A talk on a nanobody for peptidylprolyl isomerase, mutant by mutant

The target is a eukaryotic peptidylprolyl isomerase, an enzyme that helps proline peptide bonds flip between cis and trans: MGVQKTILVEGNGPSPQQGDVVTMLYTGWLKEAGKKDSKGKQFDTTEKPGRGPFKTPIGVGRVIKGWDEGVVQMKLGEKARLDISSDYAYGSQDVGGGLIPANSELIFEVELKKIN
The binder is a nanobody, and this is the design we begin from: QVQLVESGGGSVQAGGSLRLSCAASGTFRRILNMGWFRQAPGKEREGVAALSIPLRNTYYADSVKGRFTVSLDNAKNTVYLQMNSLKPEDTALYYCAALVDRIFVTLDEDEYDYWGQGTQVTVSA

Folding the sequences together gives this model.
Amino acid sequence: MGVQKTILVEGNGPSPQQGDVVTMLYTGWLKEAGKKDSKGKQFDTTEKPGRGPFKTPIGVGRVIKGWDEGVVQMKLGEKARLDISSDYAYGSQDVGGGLIPANSELIFEVELKKIN
Amino acid sequence: QVQLVESGGGSVQAGGSLRLSCAASGTFRRILNMGWFRQAPGKEREGVAALSIPLRNTYYADSVKGRFTVSLDNAKNTVYLQMNSLKPEDTALYYCAALVDRIFVTLDEDEYDYWGQGTQVTVSA
């Protein structure tokens, strides 16, 4: 329940504090049991041509709760998997006309590139 | 496809108010974020305000905070920008923009997928 973080590549720097601006790479999938690594349909990624890393203040409600609580646990340079329950994501909302169906659990792979 | 139609621009004396509207049509349910941007003569286009539809968060540029308010009418698929206490520095071409298939809101104009044609706001001293 909530968010679980699994380190994929260790970082070696500090962790962000609430209100810091983080620069992130990410890819997100719907969580689907029975799929490889439980990764279902991909709904978003920063890895598209012509797009750059995503910048946001963290821990302040600008992103979903799973990010606010998960990303502050990361170290600079870390890559991680976030397993996010629906109540730490978009809950009972259908987002983007079925892009993220109601009550979806999400998986993100994220990389913390920069703090401030 | 998403089509954005702006209205509500015009001329007003300093201290006055205007309300801009942005009616969205097409696949509105896929819109995750709406933004307002402006470009004054001789300047780069800048973000003014943005709204995250699923998170219901609003963000404002420092230059307009406390004076401008963005809001959403889901029933009409329309986003508004209420502009109060207008200053000559607010004179610009104002654009509405929509961001689809990107779950997190931003004021980075390069991220926005669909743009209106713009509506002129002129504030005289």

Structures and outcomes alike are computed, read from how well a model rates each interface; nothing here is measured. Numbers simply count along each chain.

Let's look at the site. On the target, Tyr26, Phe54, Val63, Ile64, Trp67 and Phe108 form a greasy, largely aromatic pocket, with Tyr90 close by. Around it sit two positive residues, Arg51 and Arg62, and a loop running from Gln93 to Leu99. In the starting design, CDR3 of the binder puts Phe104 into the pocket, flanked by Ile103, while Glu111 and Asp113 form salt bridges with target Arg51. CDR2 lays Pro54 and Leu55 against Tyr90 and its neighbors. CDR1 touches the loop through Arg29, backbone to backbone with Gly97. This design is our first running best.

The first mutant carries N57M in CDR2, with D101H and D113Y in CDR3. Predicted affinity decreases. Asn57 uses its side chain to hydrogen-bond the backbone of target Gly61; Met57 packs on Gly61 and Arg62 instead. Asp113 gives up its salt bridge with Arg51, and Tyr113 finds no steady contact. Residue 101 is marginal before and after. Losing polar and charged contacts probably hurts, though the three mutations can't be separated.

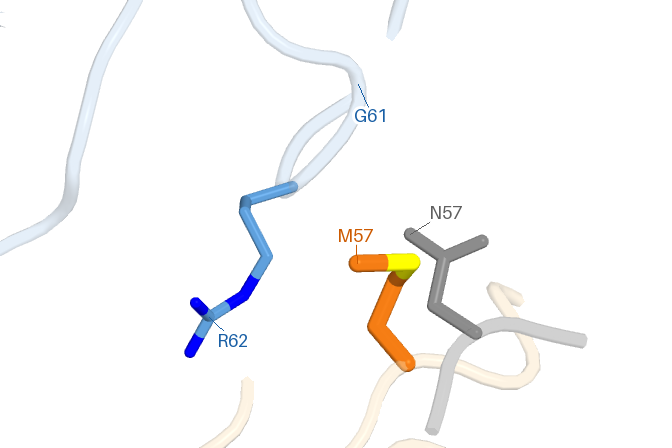
Close-up of N57M, with the old side chain in gray, the new one in orange, and target residues Gly61 and Arg62 in blue. Dashes in these pictures mark polar contacts in a single prediction; only those that persist from model to model count as bonds in the text.

Next comes a mutant with R29Q in CDR1 and F104Y in CDR3. It scores far below the running best, and the model no longer settles on a reliable pose, so there are no new contacts to read. In the running best, Phe104 fills the pocket between Tyr26, Phe54, Val63, Ile64, Trp67 and Phe108. Tyrosine keeps the ring but adds a polar hydroxyl, which may suit so greasy a place poorly. Arg29 touches Gly97 only through its backbone, and its share of the drop is unknown.

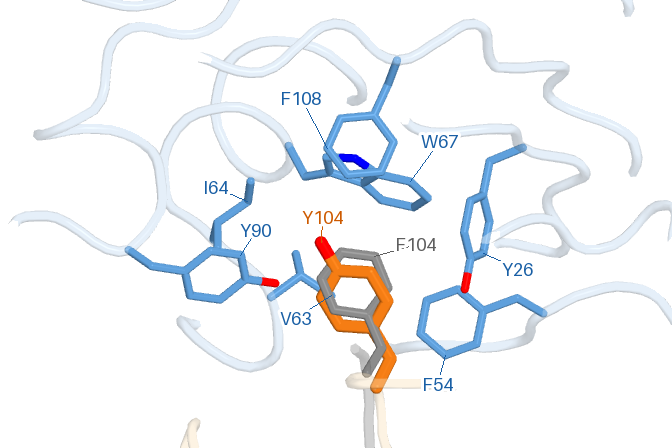
Close-up of F104Y with target residues Tyr26, Phe54, Val63, Ile64, Trp67, Tyr90 and Phe108.

The same pocket is probed again by R30Q in CDR1 together with F104L in CDR3. Predicted affinity decreases sharply, again without a trustworthy pose. Arg30 has only a marginal contact with target Gly96, whereas Phe104 is buried among aromatic residues. Leucine is greasy too, but it is smaller and has no ring, so it likely fills the pocket less well.

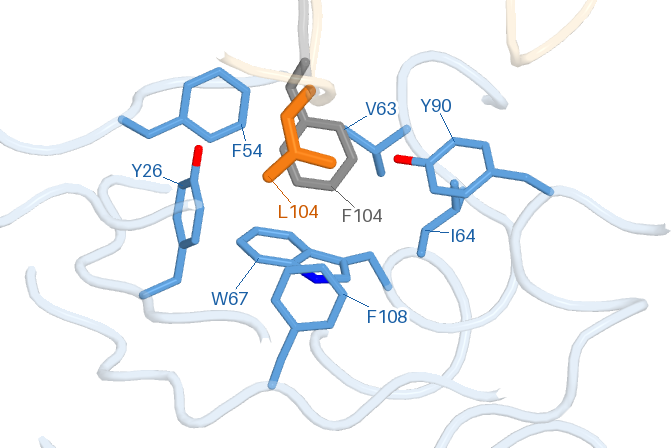
Close-up of F104L with target residues Tyr26, Phe54, Val63, Ile64, Trp67, Tyr90 and Phe108.

The next mutant changes all three loops: L32R in CDR1, P54W in CDR2 and R102N in CDR3. It lands far below the running best, and its interface can't be placed with confidence. What is at stake is clear enough. Pro54 packs on Tyr90 and Val95 and hydrogen-bonds Gln93 through its backbone; Arg102 hydrogen-bonds Tyr26 and packs on Arg51; Leu32 sits loosely near Val95, Gly96 and Leu99. Tryptophan is much bulkier than proline and may crowd the loop, but any of the three could be responsible.

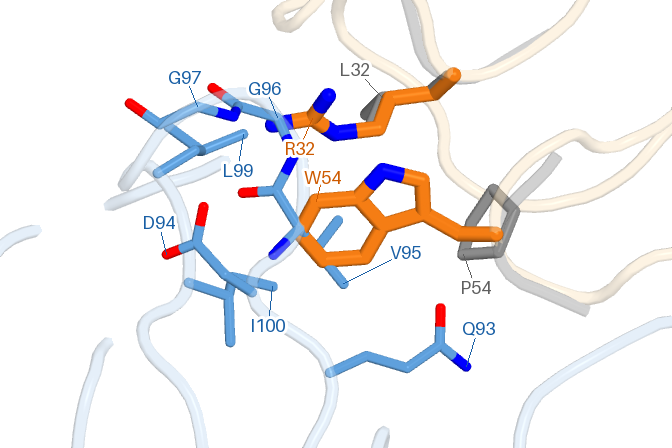
Close-up of P54W and L32R, laid onto the earlier design's pose, with target residues Gln93, Asp94, Val95, Gly96, Gly97, Leu99 and Ile100.

Now take P54R in CDR2 with E111Y in CDR3. This mutant also scores far below the running best, yet here we do have contacts. Arg54 keeps the backbone hydrogen bond to Gln93 and the packing on Val95, but loses Tyr90. Tyr111 packs on Arg51 and hydrogen-bonds the backbone of Gly52 and Pro53, and Arg29 even gains a salt bridge with Asp94. What disappears is the salt bridge from Glu111 to Arg51. Swapping a negative side chain for a neutral one there is a likely cost, one the new contacts don't repay.

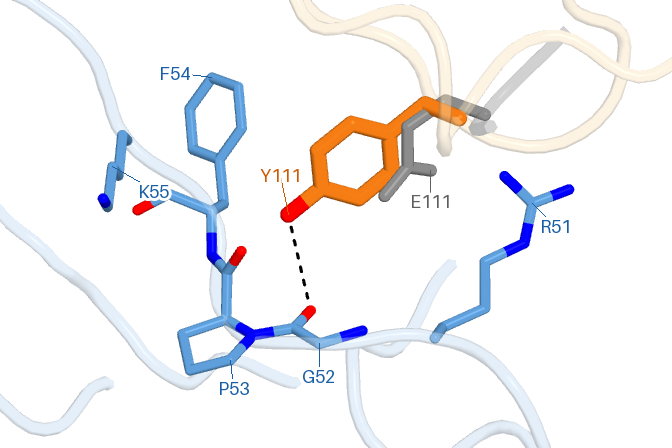
Close-up of E111Y with target residues Arg51, Gly52, Pro53, Phe54 and Lys55.

The following mutant has R29K in CDR1, P54N in CDR2 and L99G in CDR3. Predicted affinity increases, and this becomes the running best. The whole pose shifts. Asn54 gives up proline's contacts with Tyr90, Val95 and Gln93, and its side chain now hydrogen-bonds the backbone of Gly96. Tyr59 gains a hydrogen bond to Arg62, and Arg30 packs on target Leu99. Against that, Lys29 and Gly99 have no steady contact, and Asp113 loses its salt bridge with Arg51. A small polar side chain plausibly suits the loop, but the contacts don't fully explain the gain, nor say which mutation brings it.

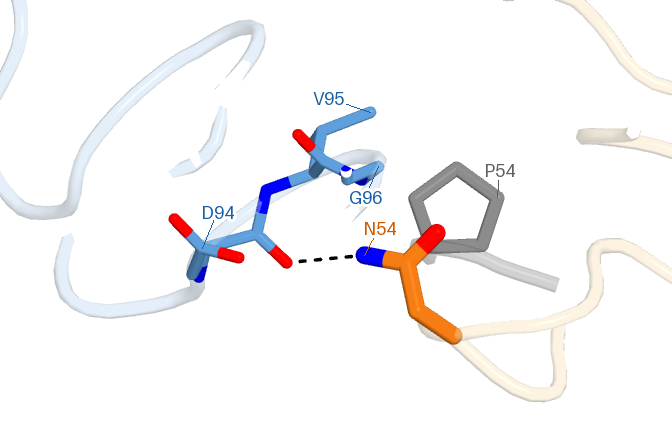
Close-up of P54N, with the old binder laid onto the new pose, and target residues Asp94, Val95 and Gly96.

On this new background we try L55Q and Y59E, both in CDR2. The mutant scores far below the running best. Leu55 packs on Tyr90, Gln93 and Val95; Gln55 has no steady contact at all. Glu59, by contrast, looks good on paper, since it still packs on Arg62 and adds a salt bridge to it. Asn54 also loses its bond to Gly96. The missing greasy contact at 55 probably weighs more than the new charge pair.

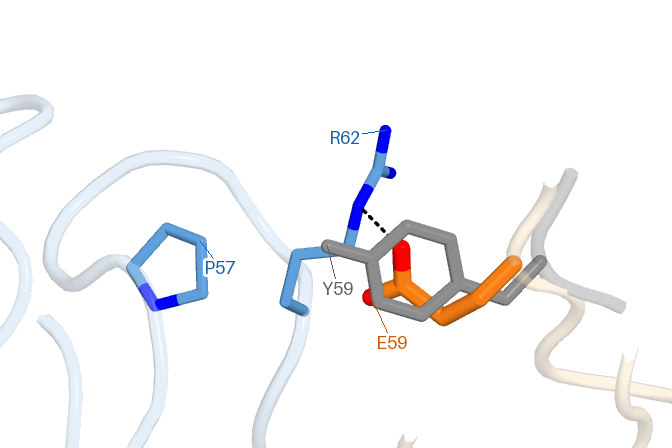
Close-up of Y59E with target residues Pro57 and Arg62.

E111Y returns in the next mutant, now alongside L32Q in CDR1. Predicted affinity again falls a long way. In the running best, Glu111 pairs with Arg51 and packs on Phe54; Tyr111 keeps only the packing. Gln32 packs on Gly96, a closer contact than Leu32 had, but Asn54 loses its bond to that glycine's backbone and Arg30 its packing on Leu99. As before, the lost negative charge opposite Arg51 is a reasonable suspect, though L32Q may contribute.

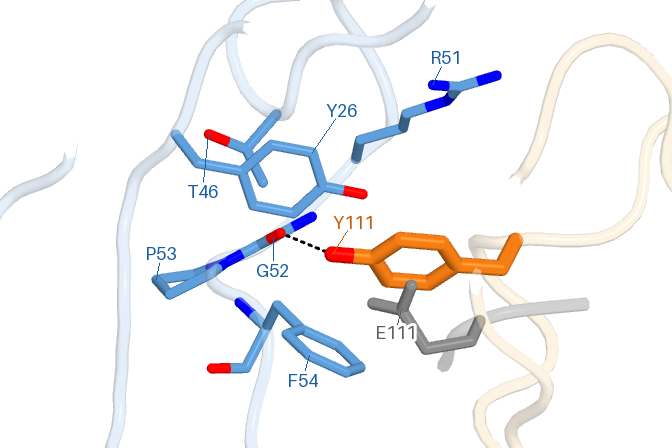
Close-up of E111Y with target residues Tyr26, Thr46, Arg51, Gly52, Pro53 and Phe54.

Next, R30K in CDR1 and N54P in CDR2, the second restoring the proline of the starting design. This mutant scores far below the running best, with no dependable pose. Asn54 has been bonding the backbone of Gly96 through its side chain, and proline has no polar side chain to do so. Arg30 packs on Leu99 while sitting near the like-charged Lys41; lysine keeps the charge, so its effect is harder to guess.

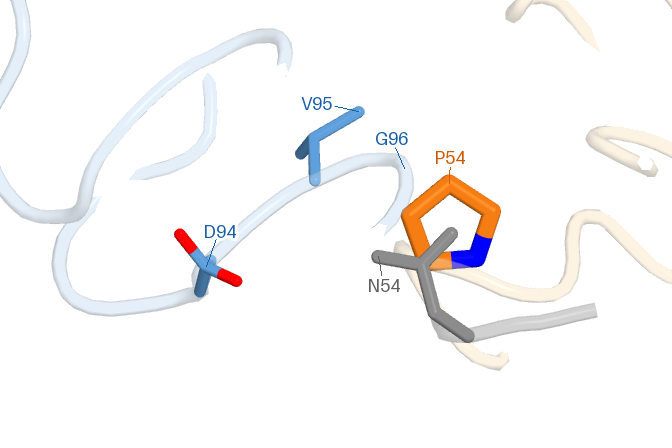
Close-up of N54P with target residues Asp94, Val95 and Gly96.

Two CDR3 mutations come together now, V100W and F104I. Predicted affinity decreases sharply and the pose is lost. Val100 is only marginally near Lys48, so the running best has little invested there. Phe104 is another matter: isoleucine is greasy, but like leucine it lacks the aromatic ring and the size, which may leave the pocket underfilled.

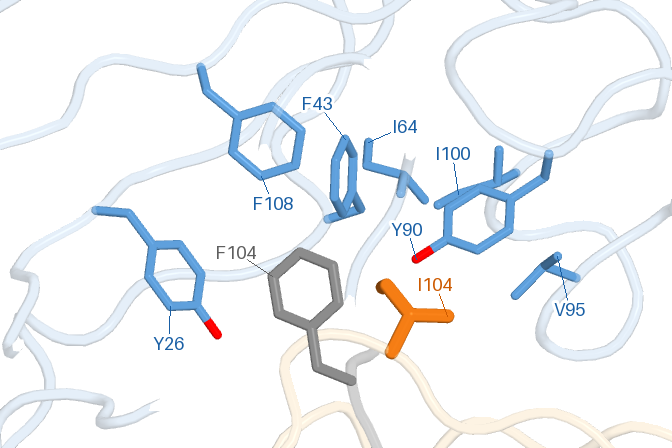
Close-up of F104I with target residues Tyr26, Phe43, Ile64, Tyr90, Val95, Ile100 and Phe108.

The next mutant pairs L32I in CDR1 with Y59K in CDR2. It scores below the running best, without the collapse we have just seen. Tyr59 packs on Arg62 and hydrogen-bonds it; Lys59 has no steady contact, perhaps because two positive charges repel. Ile32 loses even the loose touch Leu32 had with Gly96 and Leu99, and the Asn54 bond to Gly96 goes as well.

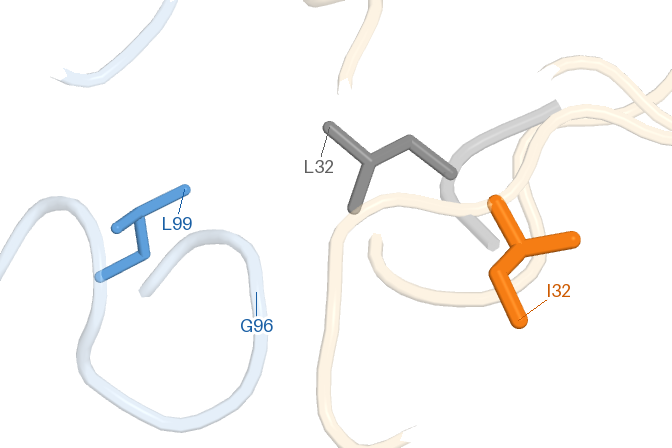
Close-up of L32I with target residues Gly96 and Leu99.

Consider L55I and Y59V in CDR2 with F104D in CDR3. The mutant falls far below the running best, and no reliable interface remains. Three working contacts change at once: Leu55 against Tyr90, Gln93 and Val95, Tyr59 on Arg62, and Phe104 in the pocket. A negative charge among greasy side chains is probably very unfavorable, but the milder mutations can't be cleared.

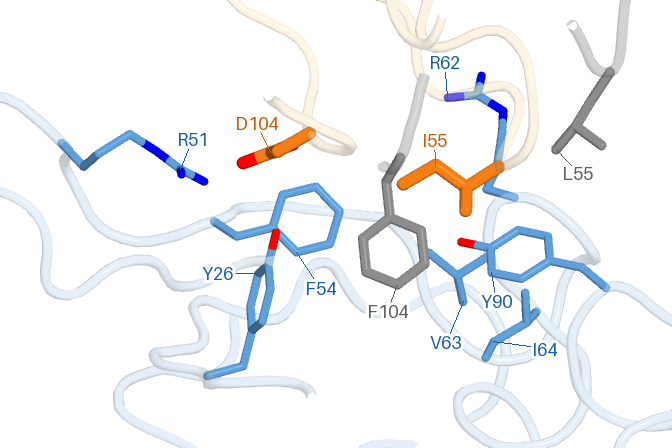
Close-up of F104D and L55I with target residues Tyr26, Arg51, Phe54, Arg62, Val63, Ile64 and Tyr90.

Serine now goes in twice, as N57S in CDR2 and D101S in CDR3. Predicted affinity increases, and this mutant becomes the running best. Asn57 had no steady contact in the shifted pose; Ser57 packs on Arg62 and its side chain hydrogen-bonds that residue's backbone. Ser101 remains marginal, near Phe43, Asp44 and Arg51. Elsewhere, Lys29 regains the backbone pairing with Gly97, and Asn54 trades its Gly96 bond for packing on Tyr90 and a backbone hydrogen bond to Gln93. A small polar residue seems to fit at 57, though the two serines are never tested apart.

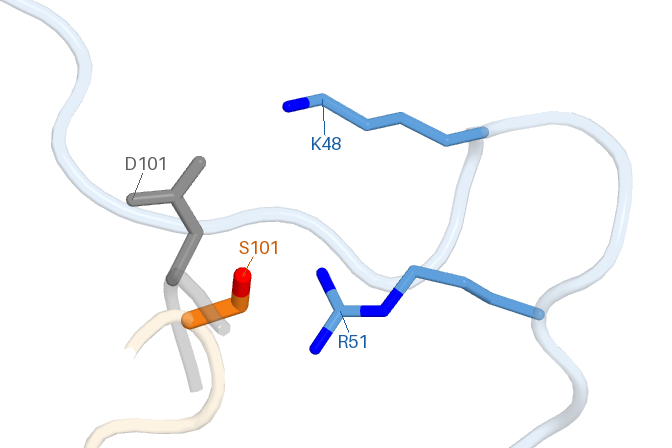
Close-up of D101S with target residues Lys48 and Arg51.

R102D and E111D, both in CDR3, make the next mutant. It scores far below the running best and has no confident placement. Arg102 hydrogen-bonds Tyr26 and packs on Tyr26 and Phe54, despite lying near the like-charged Arg51; aspartate reverses its charge and is much shorter. At 111 the negative charge stays but the side chain shortens, which may weaken its reach to Arg51. Which matters more, we can't say.

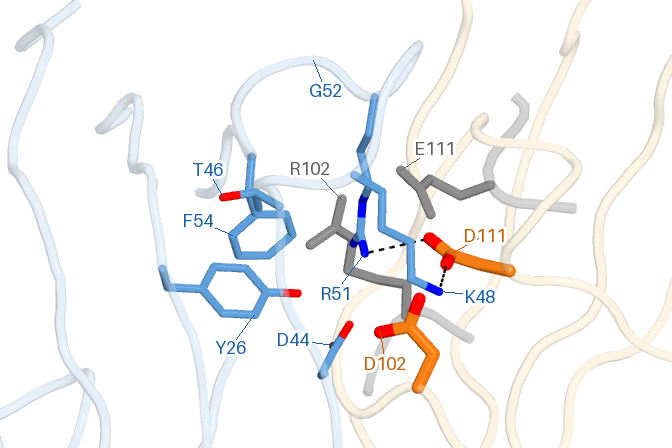
Close-up of R102D and E111D with target residues Tyr26, Asp44, Thr46, Lys48, Arg51, Gly52 and Phe54.

E111D appears again with N54D in CDR2 and F104L in CDR3. Predicted affinity drops steeply, and the pose goes with it. Asn54 packs on Tyr90 and Val95 and hydrogen-bonds Gln93 through both backbone and side chain; aspartate is similar in size but charged. Phe104 once more gives way to a smaller side chain without a ring, the likeliest problem given its buried position, but not one this mutant isolates.

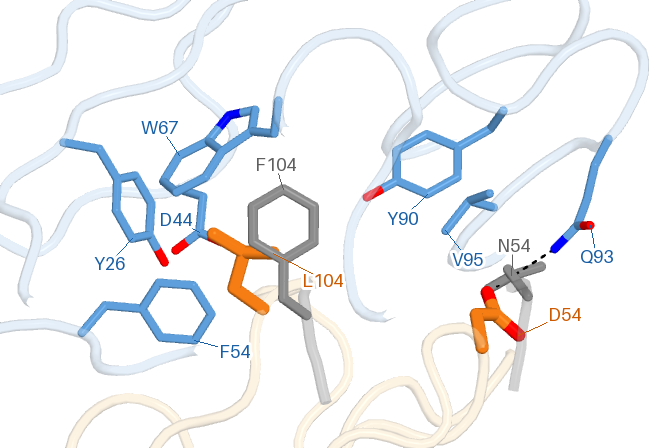
Close-up of F104L and N54D with target residues Tyr26, Asp44, Phe54, Trp67, Tyr90, Gln93 and Val95.

Then we have Y59F in CDR2 with S101D in CDR3. This mutant scores below the running best. Phe59 still packs on Arg62, much as Tyr59 does. Asp101 stays marginal, now near Phe43, Asp44 and Leu99, and a negative charge close to Asp44 may be unwelcome. Arg30 gains contacts with Gly96 and Leu99, but Lys29 loses its pairing with Gly97, and Asn54 loses Tyr90 and its backbone bond to Gln93.

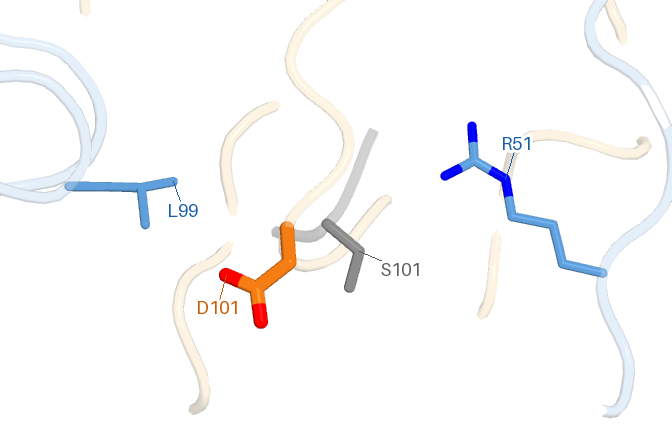
Close-up of S101D with target residues Arg51 and Leu99.

That was the last mutant, so the best design overall is the double-serine one, carrying R29K, P54N, N57S, L99G and D101S relative to the start, and its predicted affinity is far above the starting design's: QVQLVESGGGSVQAGGSLRLSCAASGTFKRILNMGWFRQAPGKEREGVAALSINLRSTYYADSVKGRFTVSLDNAKNTVYLQMNSLKPEDTALYYCAAGVSRIFVTLDEDEYDYWGQGTQVTVSA

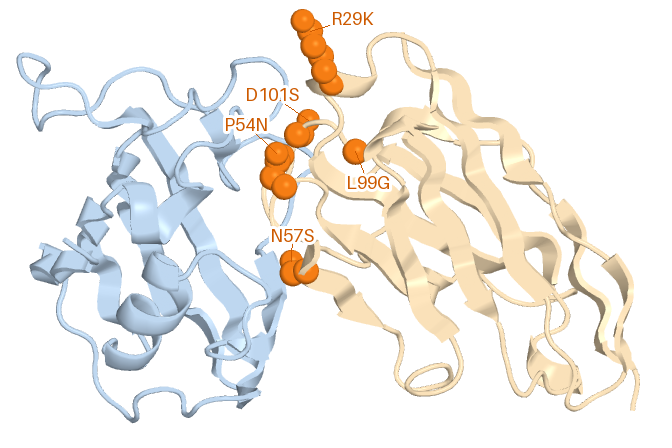
The whole final complex, with the target in pale blue, the binder in pale orange, and the side chains that differ from the start as orange spheres.

So what does this target want from a binder? The predictions favor a phenylalanine at 104 to fill the greasy pocket: Tyr, Leu, Ile and Asp all come with large drops, though always beside other mutations. They favor glutamate at 111, facing Arg51; Tyr and the shorter Asp both do badly in company. Arg102, bonded to Tyr26, is best left alone, as is Leu55, whose greasy packing neither Gln nor Ile replaces successfully.

At 54, facing the loop from Gln93 to Gly96, a small, neutral, polar asparagine is favored over Trp, Arg, Pro or Asp. At 57, serine looks better than methionine. Tyr59 suits Arg62, and even a salt bridge from glutamate doesn't rescue its mutant. At 101, serine is in the best design and aspartate in a weaker one, but the contacts are too slight to say why. What to avoid, then, is charge or a poor fit in the pocket, loss of the negative partner for Arg51, and bulk or charge against the loop. Since nearly every mutant mixes mutations, treat these as leads to test one at a time.